The binder covers a mostly helical patch on a putative tellurite resistance protein B-like protein from Celerinatantimonas. On this surface, an isoleucine and a leucine offer nonpolar contact beside a serine and a histidine, with acidic and basic side chains around them. All structures and binding effects described here are computed predictions, and none has been measured.

Target sequence: MLETLQQFIRDAFGSDEQQSQSPEEQLRLATAALLIQVSGADANESGEEQSVIYHQLSQLLSLTREESRALYIQAQKATEKSVSVYEFTHLVKELEYEKRYKMILALWQVAYADNNLDPHEEALIRKIADLVYLDHSDYIRAKLSAQPND

Starting design, a 72-residue minibinder: DFRRRAREGREVLQQLAMEAIEYRRRTREARRSGDPAYLELLRKYRETEAKLRRAERALDRFIRDYEEAQAQ

Backbone model:
């Protein structure tokens, strides 16, 4: 299930010697990867979108700014090799429900960062919410909470 | 006028979402306690979620139609 993520870890930490990455580190990487995929950010995106993602990582994972930046870089590489969100959502769906809700809220907050929701981003967040078994009422509550006032 | 109607639509969605969340909470409590109301509460939860989905689609259509009209 985590083949692409596990392959990335092996490539990043050793060619012939494999380091086991902790379940917490794998979850942090999956969390960051989902935020990046929703943002639609590429290598040419502005620092504003990166800064929003750094903030969300800091809030979700209790990371410093520097830790969030390092995680972002690692996760960006992981998203470049993945064609699907399933590898990342598989880890997230095992979290306590409240943490899954907070993840979906963070995805909405990234999607609304420029006050302009892309239908592709909305469709992706809906897919992620379904894959992590979030009830639709909480999916909508998170969306409304992230929308700018007025 | 668009902003007012969009805000009213979002308020309806928020009310339905909170209602669904409360039915879900009551349904879980009824299941744990063996309360015979469990099935009725579950039905109410599902009904409220269906209303929420319909309201969501209606608001999305309203916003989309407005944005298309502005682009023309």
């Amino acid at each position: 299930m985590l083949e692409t993520l596990q392959q990335f870890i092996r490539d990043a930490f050793g060619s012939d010697e494999q380091q086991s990455q902790s379940p917490e580190e794998q979850l942090r990487l999956a969390t960051a990867a989902l935020l990046i995929q929703v943002s639609g950010a590429d290598a040419n995106e502005s620092g504003e979108e990166q800064s929003v993602i750094y903030h969300q990582l800091s809030q979700l994972l209790s990371l410093t700014r520097e830790e969030s930046r390092a995680l972002y870089i690692q996760a960006q590489k992981a998203t470049e090799k993945s064609v699907s969100v399933y590898e990342f959502t598989h880890l997230v769906k095992e979290l306590e429900y409240e943490k899954r809700y907070k993840m979906i809220l963070a995805l909405w907050q990234v999607a609304y960062a420029d006050n302009n929701l892309d239908p592709h981003e909305e469709a992706l967040i809906r897919k992620i919410a379904d894959l992590v078994y979030l009830d639709h009422s909480d999916y909508i509550r998170a969306k409304l909470s992230a929308q700018p006032n007025d | 006028d668009f902003r007012r109607r969009a805000r009213e639509g979002r308020e309806v969605l928020q009310q339905l979402a909170m209602e669904a969340i409360e039915y879900r909470r009551r349904t879980r409590e009824a299941r744990r306690s063996g309360d015979p109301a469990y099935l009725e509460l579950l039905r109410k939860y599902r009904e409220t979620e269906a209303k929420l989905r319909r309201a969501e689609r209606a608001l999305d259509r309203f916003i989309r139609d407005y944005e298309e009209a502005q682009a023309q």

The binder meets the target with two helices. On helix 1, R10 and L13 rest against target L144, I21 lies on target R141, and R24 reaches target Y97, D135 and D138. On helix 2, E49, L52, R53 and E56 gather around target H136, S137 and I140. Each trial is compared with the baseline, the best design up to that point.

## Trial 1: L13I

The change is L13I, and predicted affinity falls sharply. Binder L13, on helix 1, rests against target L144, whereas the isoleucine variant cannot be placed reliably on the target. Isoleucine is just as large and nonpolar but branches closer to the backbone, so shape or helix preference probably matters here. The starting design remains the baseline.

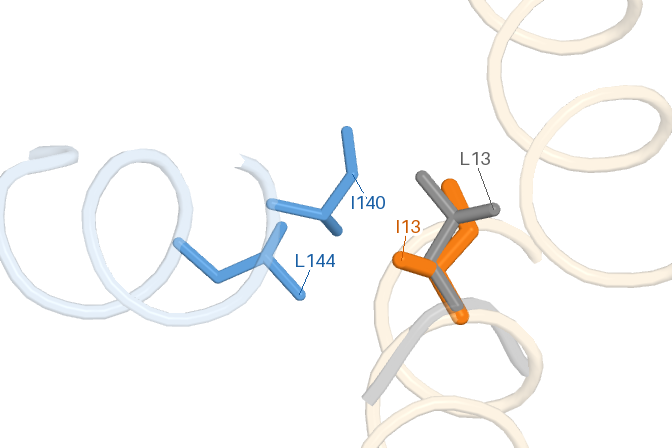
L13I laid onto the earlier design's pose, with the old side chain gray, the new one orange, and target I140 and L144 blue. Dashes in these pictures mark polar contacts in a single prediction; a bond that most other predictions lack is treated as absent in the text.

## Trial 2: D60L and I63E

The binder with D60L and I63E is predicted to outbind the baseline. On helix 2, D60 puts a negative charge near target E122, while leucine lightly brushes target E122 and K143. Position 63 has no lasting contact either way. Relief of charge repulsion is a plausible reason, though neither change is tested alone. Both are carried forward.

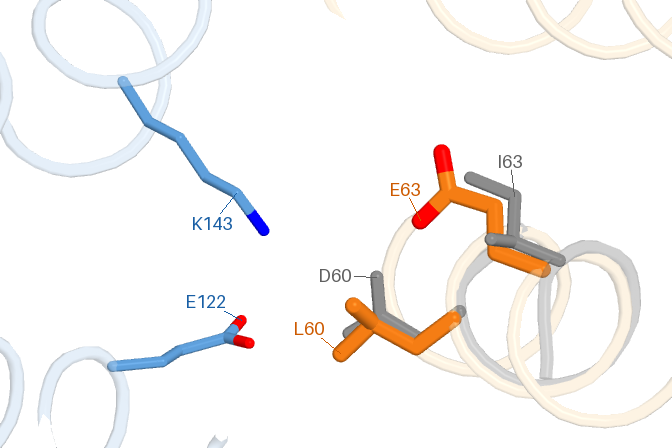
D60L and I63E, with target E122 and K143.

## Trial 3: R7K and R24S

Introduced into helix 1, R7K and R24S lower the computed affinity. Position 7 stays out of steady contact. Binder R24 hydrogen-bonds to target Y97 and forms salt bridges with D135 and D138, but serine only grazes D135. Elsewhere, binder I21 gains contact with target D138, and binder E49 loses its hydrogen bond to the target S137 backbone. Losing arginine's reach and charge is the likelier cause. Neither change is kept.

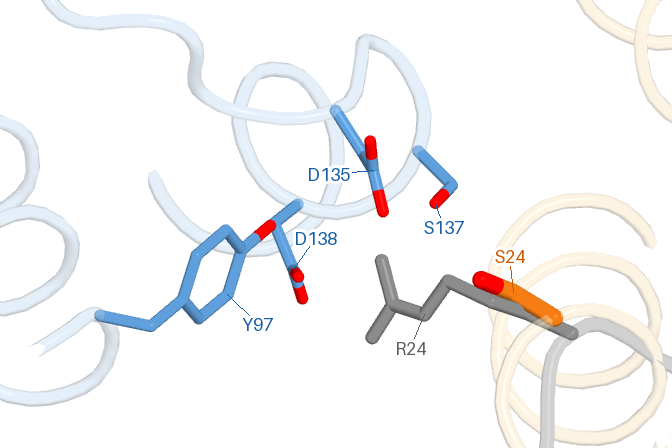
R24S, with target Y97, D135, S137 and D138.

## Trial 4: R28L and R53K

With R28L and R53K, predicted affinity is about the same. On helix 1, position 28 gives up a faint contact with target D135. On helix 2, lysine lies against target H136 as arginine does, without the close approach to the like-charged target R126. Neither arginine appears essential, although small effects could cancel. The baseline stands.

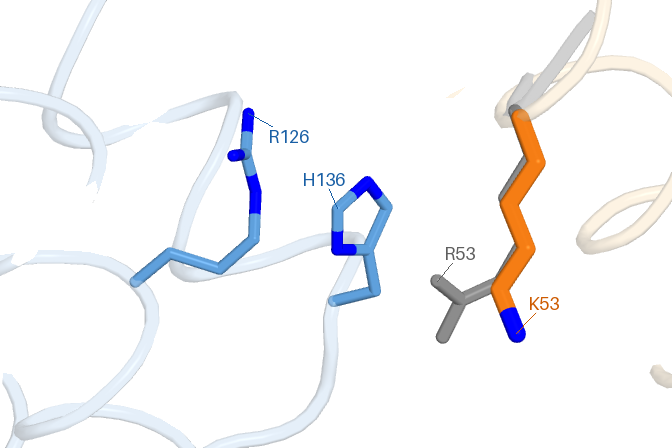
R53K, with target R126 and H136.

## Trial 5: A20M and E56S

The binder with A20M and E56S is predicted to fall far short of the baseline. Binder A20 just reaches target S137, while binder E56 forms a salt bridge with target R126, hydrogen-bonds to H136 and leans on I140. The variant has no dependable bound arrangement. Methionine may crowd the interface, and serine cannot supply the charge, so either could be responsible. Both are dropped.

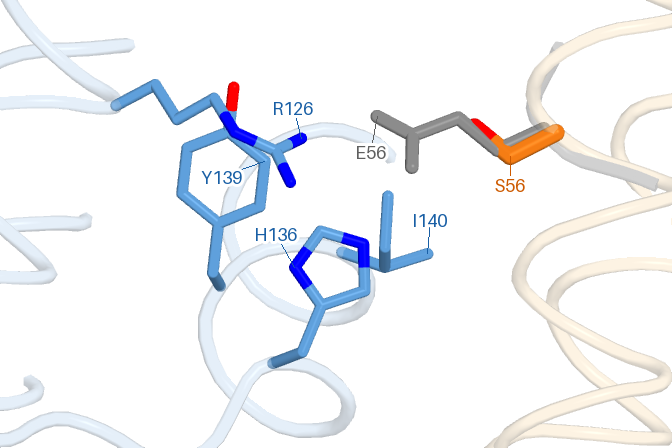
E56S laid onto the earlier design's pose, with target R126, H136, Y139 and I140.

## Trial 6: R3V and L52V

Introduced together, R3V and L52V weaken the modelled binding. Position 3 loses a marginal contact with target D150. Binder L52 nestles against target H136, S137 and I140, which valine only skims, and binder L13 now settles on I140. The shorter valine probably leaves this patch underfilled, though R3V may contribute. The baseline is unchanged.

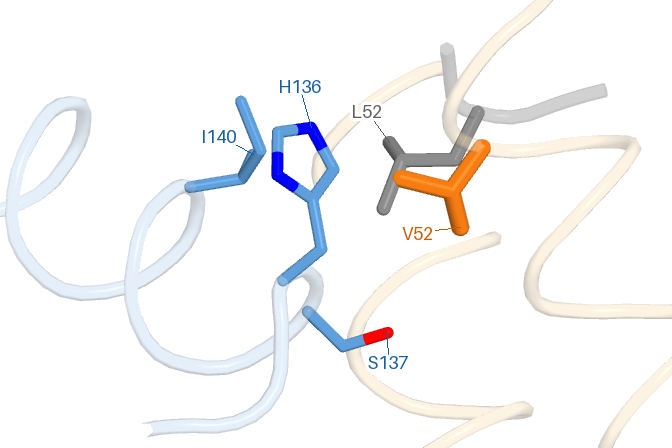
L52V, with target H136, S137 and I140.

## Trial 7: R10E and A17S

The changes are R10E and A17S, and expected affinity drops steeply. On helix 1, R10 lies along target L144 and A17 sits against target S137. Afterwards, the binder's placement is uncertain. Glutamate could be repelled by the nearby target D150, and serine adds a polar group at a close contact, but these effects cannot be separated. Neither change is retained.

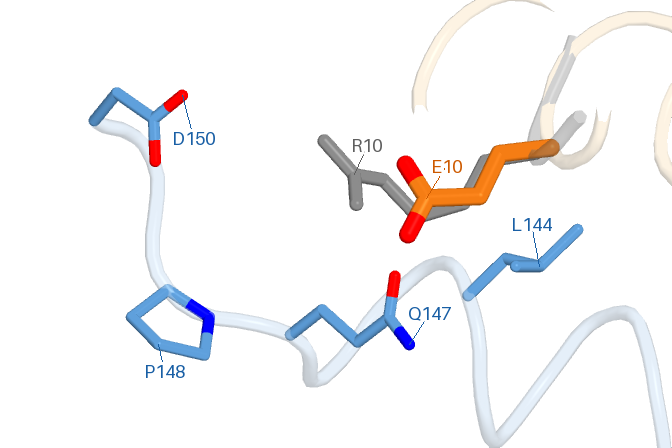
R10E, with target L144, Q147, P148 and D150.

## Trial 8: R3I and R24Y

The binder with R3I and R24Y is expected to bind far less well than the baseline. Binder R3 only brushes target D150, whereas binder R24 engages target Y97, D135 and D138. No trustworthy complex emerges for the variant. Tyrosine is large and can hydrogen-bond, but like serine it is uncharged, which suggests that these aspartates favor a positive partner. The pair is discarded.

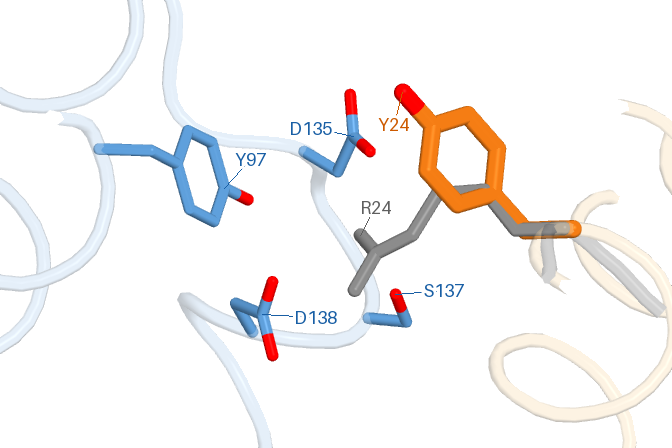
R24Y laid onto the earlier design's pose, with target Y97, D135, S137 and D138.

## Trial 9: A20L

Introduced alone, A20L greatly reduces predicted affinity. Alanine scarcely meets target S137. Leucine presses against it, and binder E49 loses its hydrogen bond to the S137 backbone. More contact is not always helpful: the added bulk seems to displace a polar interaction, which would also fit the A20M result. Alanine stays.

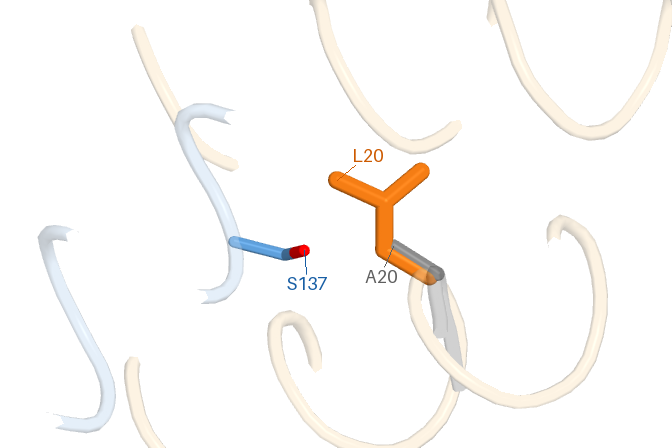
A20L, with target S137.

## Trial 10: R3N and R53E

With R3N and R53E, computed affinity is much worse. Position 3 keeps its faint contact with target D150. Binder R53 lies on target H136 near R126, while glutamate only grazes them. Charge alone would favor glutamate beside R126, so the contacts do not readily explain so large a loss, though looser packing on H136 may play a part. Neither change is kept.

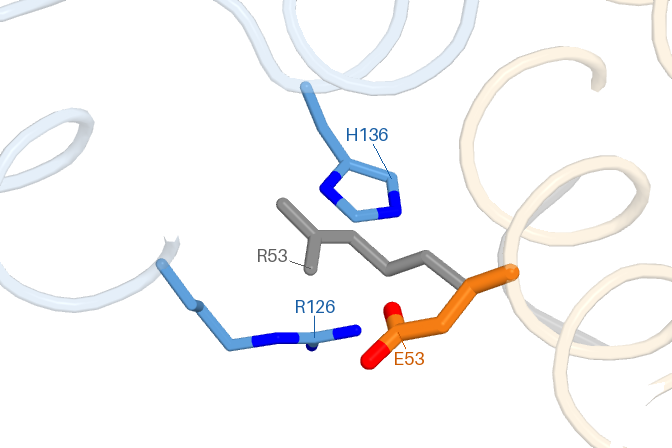
R53E, with target R126 and H136.

## Trial 11: E56D

The binder with E56D roughly matches the baseline in predicted affinity. Aspartate keeps the interactions with target R126, H136 and I140, adds a salt bridge to K143, and no longer sits close to E122. Binder E49 gains packing and a backbone hydrogen bond at target H136. However, binder R24 loses its bond to target Y97, and binder R57 approaches the like-charged target R126. Gains and losses appear to balance, and the baseline keeps E56.

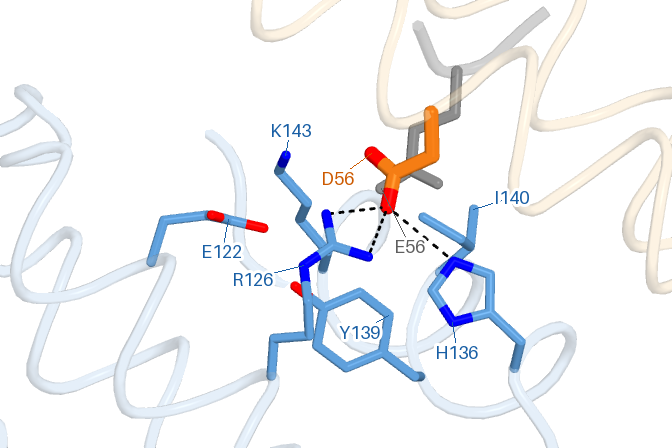
E56D, with target E122, R126, H136, Y139, I140 and K143.

## Trial 12: Q14L and Q15R

Introduced into helix 1, Q14L and Q15R improve the modelled affinity. Position 14 rests on target L144 before and after, while position 15 makes no persistent contact. Leucine is a more natural partner than polar glutamine for that nonpolar side chain, which may explain the gain, although an indirect effect of Q15R is possible. Both changes join the baseline.

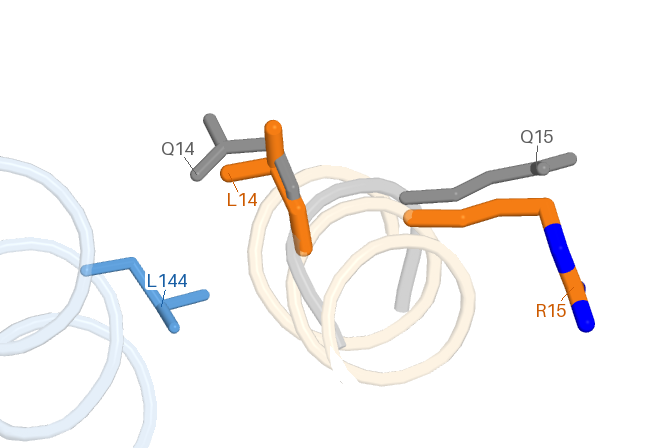
Q14L and Q15R, with target L144.

## Trial 13: E56I and L60V

The changes are E56I and L60V, and predicted affinity suffers heavily. Binder E56 bonds with target R126 and H136, and binder L60 skims target E122 and K143. The variant has no well-defined position on the target. Isoleucine's side chain can form neither a salt bridge nor a hydrogen bond, so a need for an acid at 56 would fit this result along with E56S and E56D. L60V may also contribute, and both are dropped.

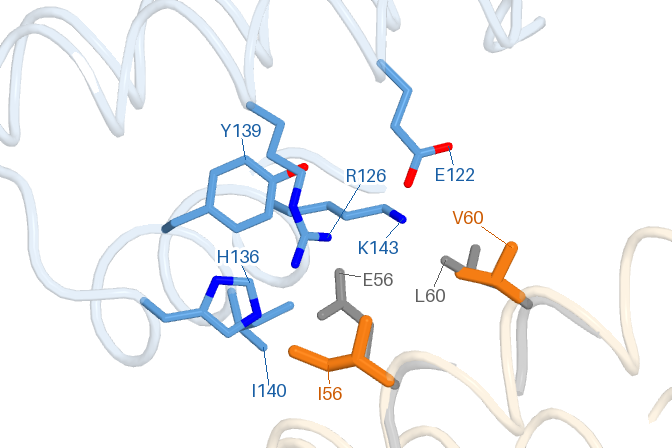
E56I and L60V laid onto the earlier design's pose, with target E122, R126, H136, I140 and K143.

## Trial 14: Y45F

The binder with Y45F is predicted to bind more tightly than the baseline. On helix 2, tyrosine hardly reaches target D135, while phenylalanine sits against it. Binder E49 gains hydrogen bonds to target S137 and the H136 backbone, despite coming near the like-charged D135. Binder R24 loses its packing on D135 but keeps the salt bridge. Removing the hydroxyl may let this region seat more closely. Y45F is carried forward.

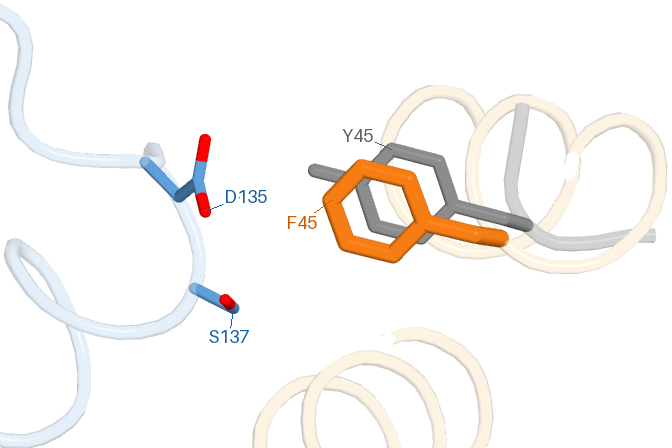
Y45F, with target D135 and S137.

## Trial 15: L13V

Introduced into the binder, L13V severely compromises expected affinity. In this baseline, L13 only lightly touches target I140 and L144, yet with valine no convincing complex is found. Such slight contacts do not explain the loss. Valine shares isoleucine's early branching, which may disturb the binder's helix or its packing. Leucine stays.

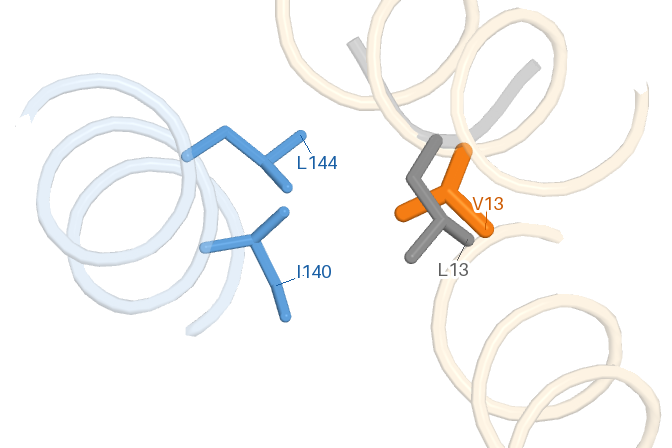
L13V, with target I140 and L144.

## Trial 16: L13F

With L13F, computed affinity is far lower. Leucine's light contact with target I140 and L144 gives way to an uncertain binding arrangement. Phenylalanine does not branch next to the backbone, so branching cannot be the whole story. The position more likely depends on leucine's particular size and shape. The baseline stands.

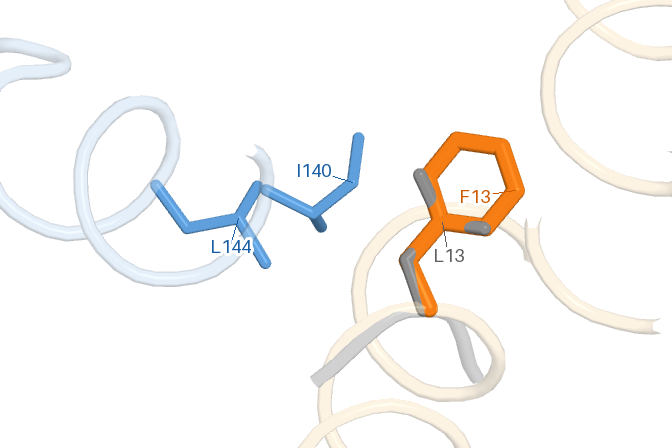
L13F, with target I140 and L144.

## Trial 17: R24N and E49A

The binder with R24N and E49A is predicted to underperform the baseline by a wide margin. Binder R24 holds target Y97, D135 and D138, and binder E49 hydrogen-bonds to target S137 and the backbone of H136 and S137. The variant cannot be positioned with any assurance. Asparagine lacks arginine's charge and alanine's side chain cannot hydrogen-bond, so either loss might suffice. Neither change is kept.

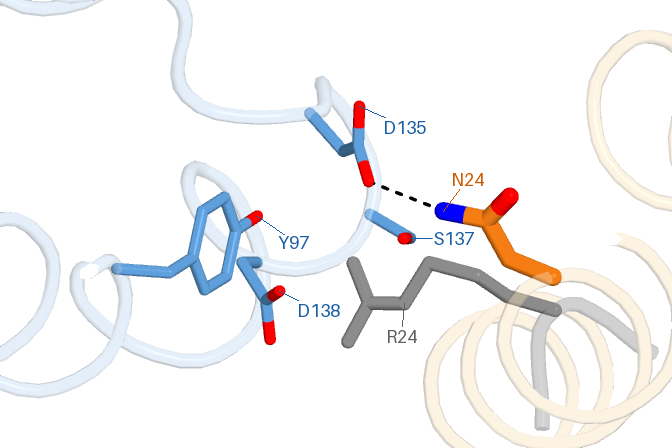
R24N, with target Y97, D135, S137 and D138.

## Trial 18: E49H

Introduced on its own, E49H gives a much weaker predicted affinity. It removes a negative charge near target D135, but also the carboxylate that bonds to target H136 and S137, and the binding mode becomes unclear. Backbone NH groups near the start of a helix suit a carboxylate well, and histidine probably cannot reproduce that geometry. E49 remains.

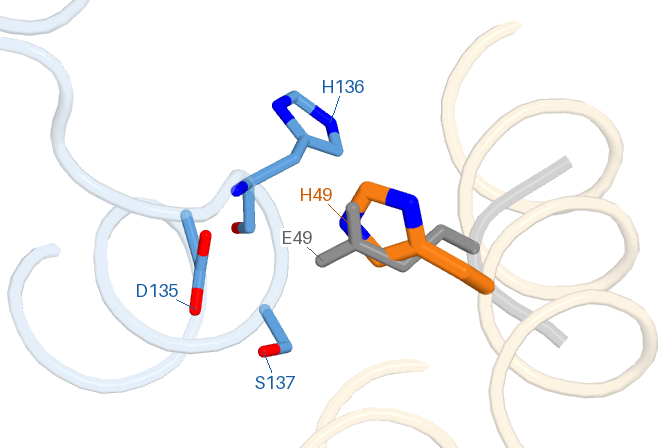
E49H, with target D135, H136 and S137.

## Trial 19: L13R and E49V

The changes are L13R and E49V, and modelled affinity falls a long way. Arginine puts a charge where binder L13 brushes the nonpolar target I140 and L144, and valine removes the group that hydrogen-bonds to target H136 and S137. No reliable bound structure results. Both positions are sensitive to single changes, so both may contribute. The pair is discarded.

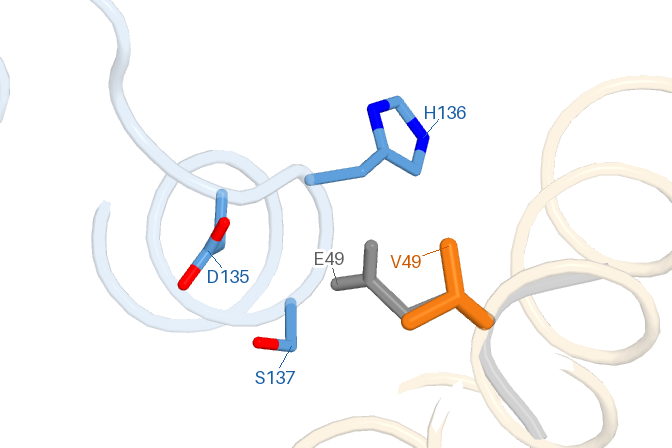
E49V laid onto the earlier design's pose, with target D135, H136 and S137.

## The best design and what the target favors

The best design comes from trial 14 and carries Q14L, Q15R, Y45F, D60L and I63E. It is predicted to bind far better than the starting design, and its interface is modelled with confidence.

Final sequence: DFRRRAREGREVLLRLAMEAIEYRRRTREARRSGDPAYLELLRKFRETEAKLRRAERALLRFERDYEEAQAQ

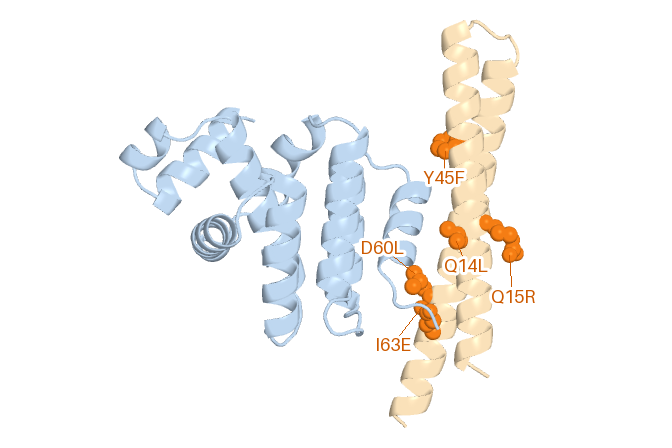
The whole final complex, with the target pale blue, the binder pale orange, and side chains that differ from the start as orange spheres.

The predictions favor polar anchors at binder positions 24, 49 and 56. Arginine at 24 serves target Y97, D135 and D138, glutamate at 49 meets the target backbone at H136 and S137, and either glutamate or aspartate at 56 pairs with target R126 and H136. The evidence is most direct at 49, since the losses at 24 and 56 all come from paired changes.

Around these anchors, the predictions favor well-fitted nonpolar side chains: leucine at 13 near target I140 and L144, phenylalanine at 45 against target D135, and a small alanine at 20 beside target S137. Paired changes also support leucine at 14 on target L144, leucine at 52 across target H136, S137 and I140, and leucine rather than an acid at 60 near target E122. Arginine or lysine appears to suit 53, against target H136.

The predictions argue against removing the anchors' charges, adding bulk at 20, or replacing L13 even with a similar residue. With less certainty, they also disfavor shortening L52, making A17 polar, or reversing the charge at binder position 10 or 53.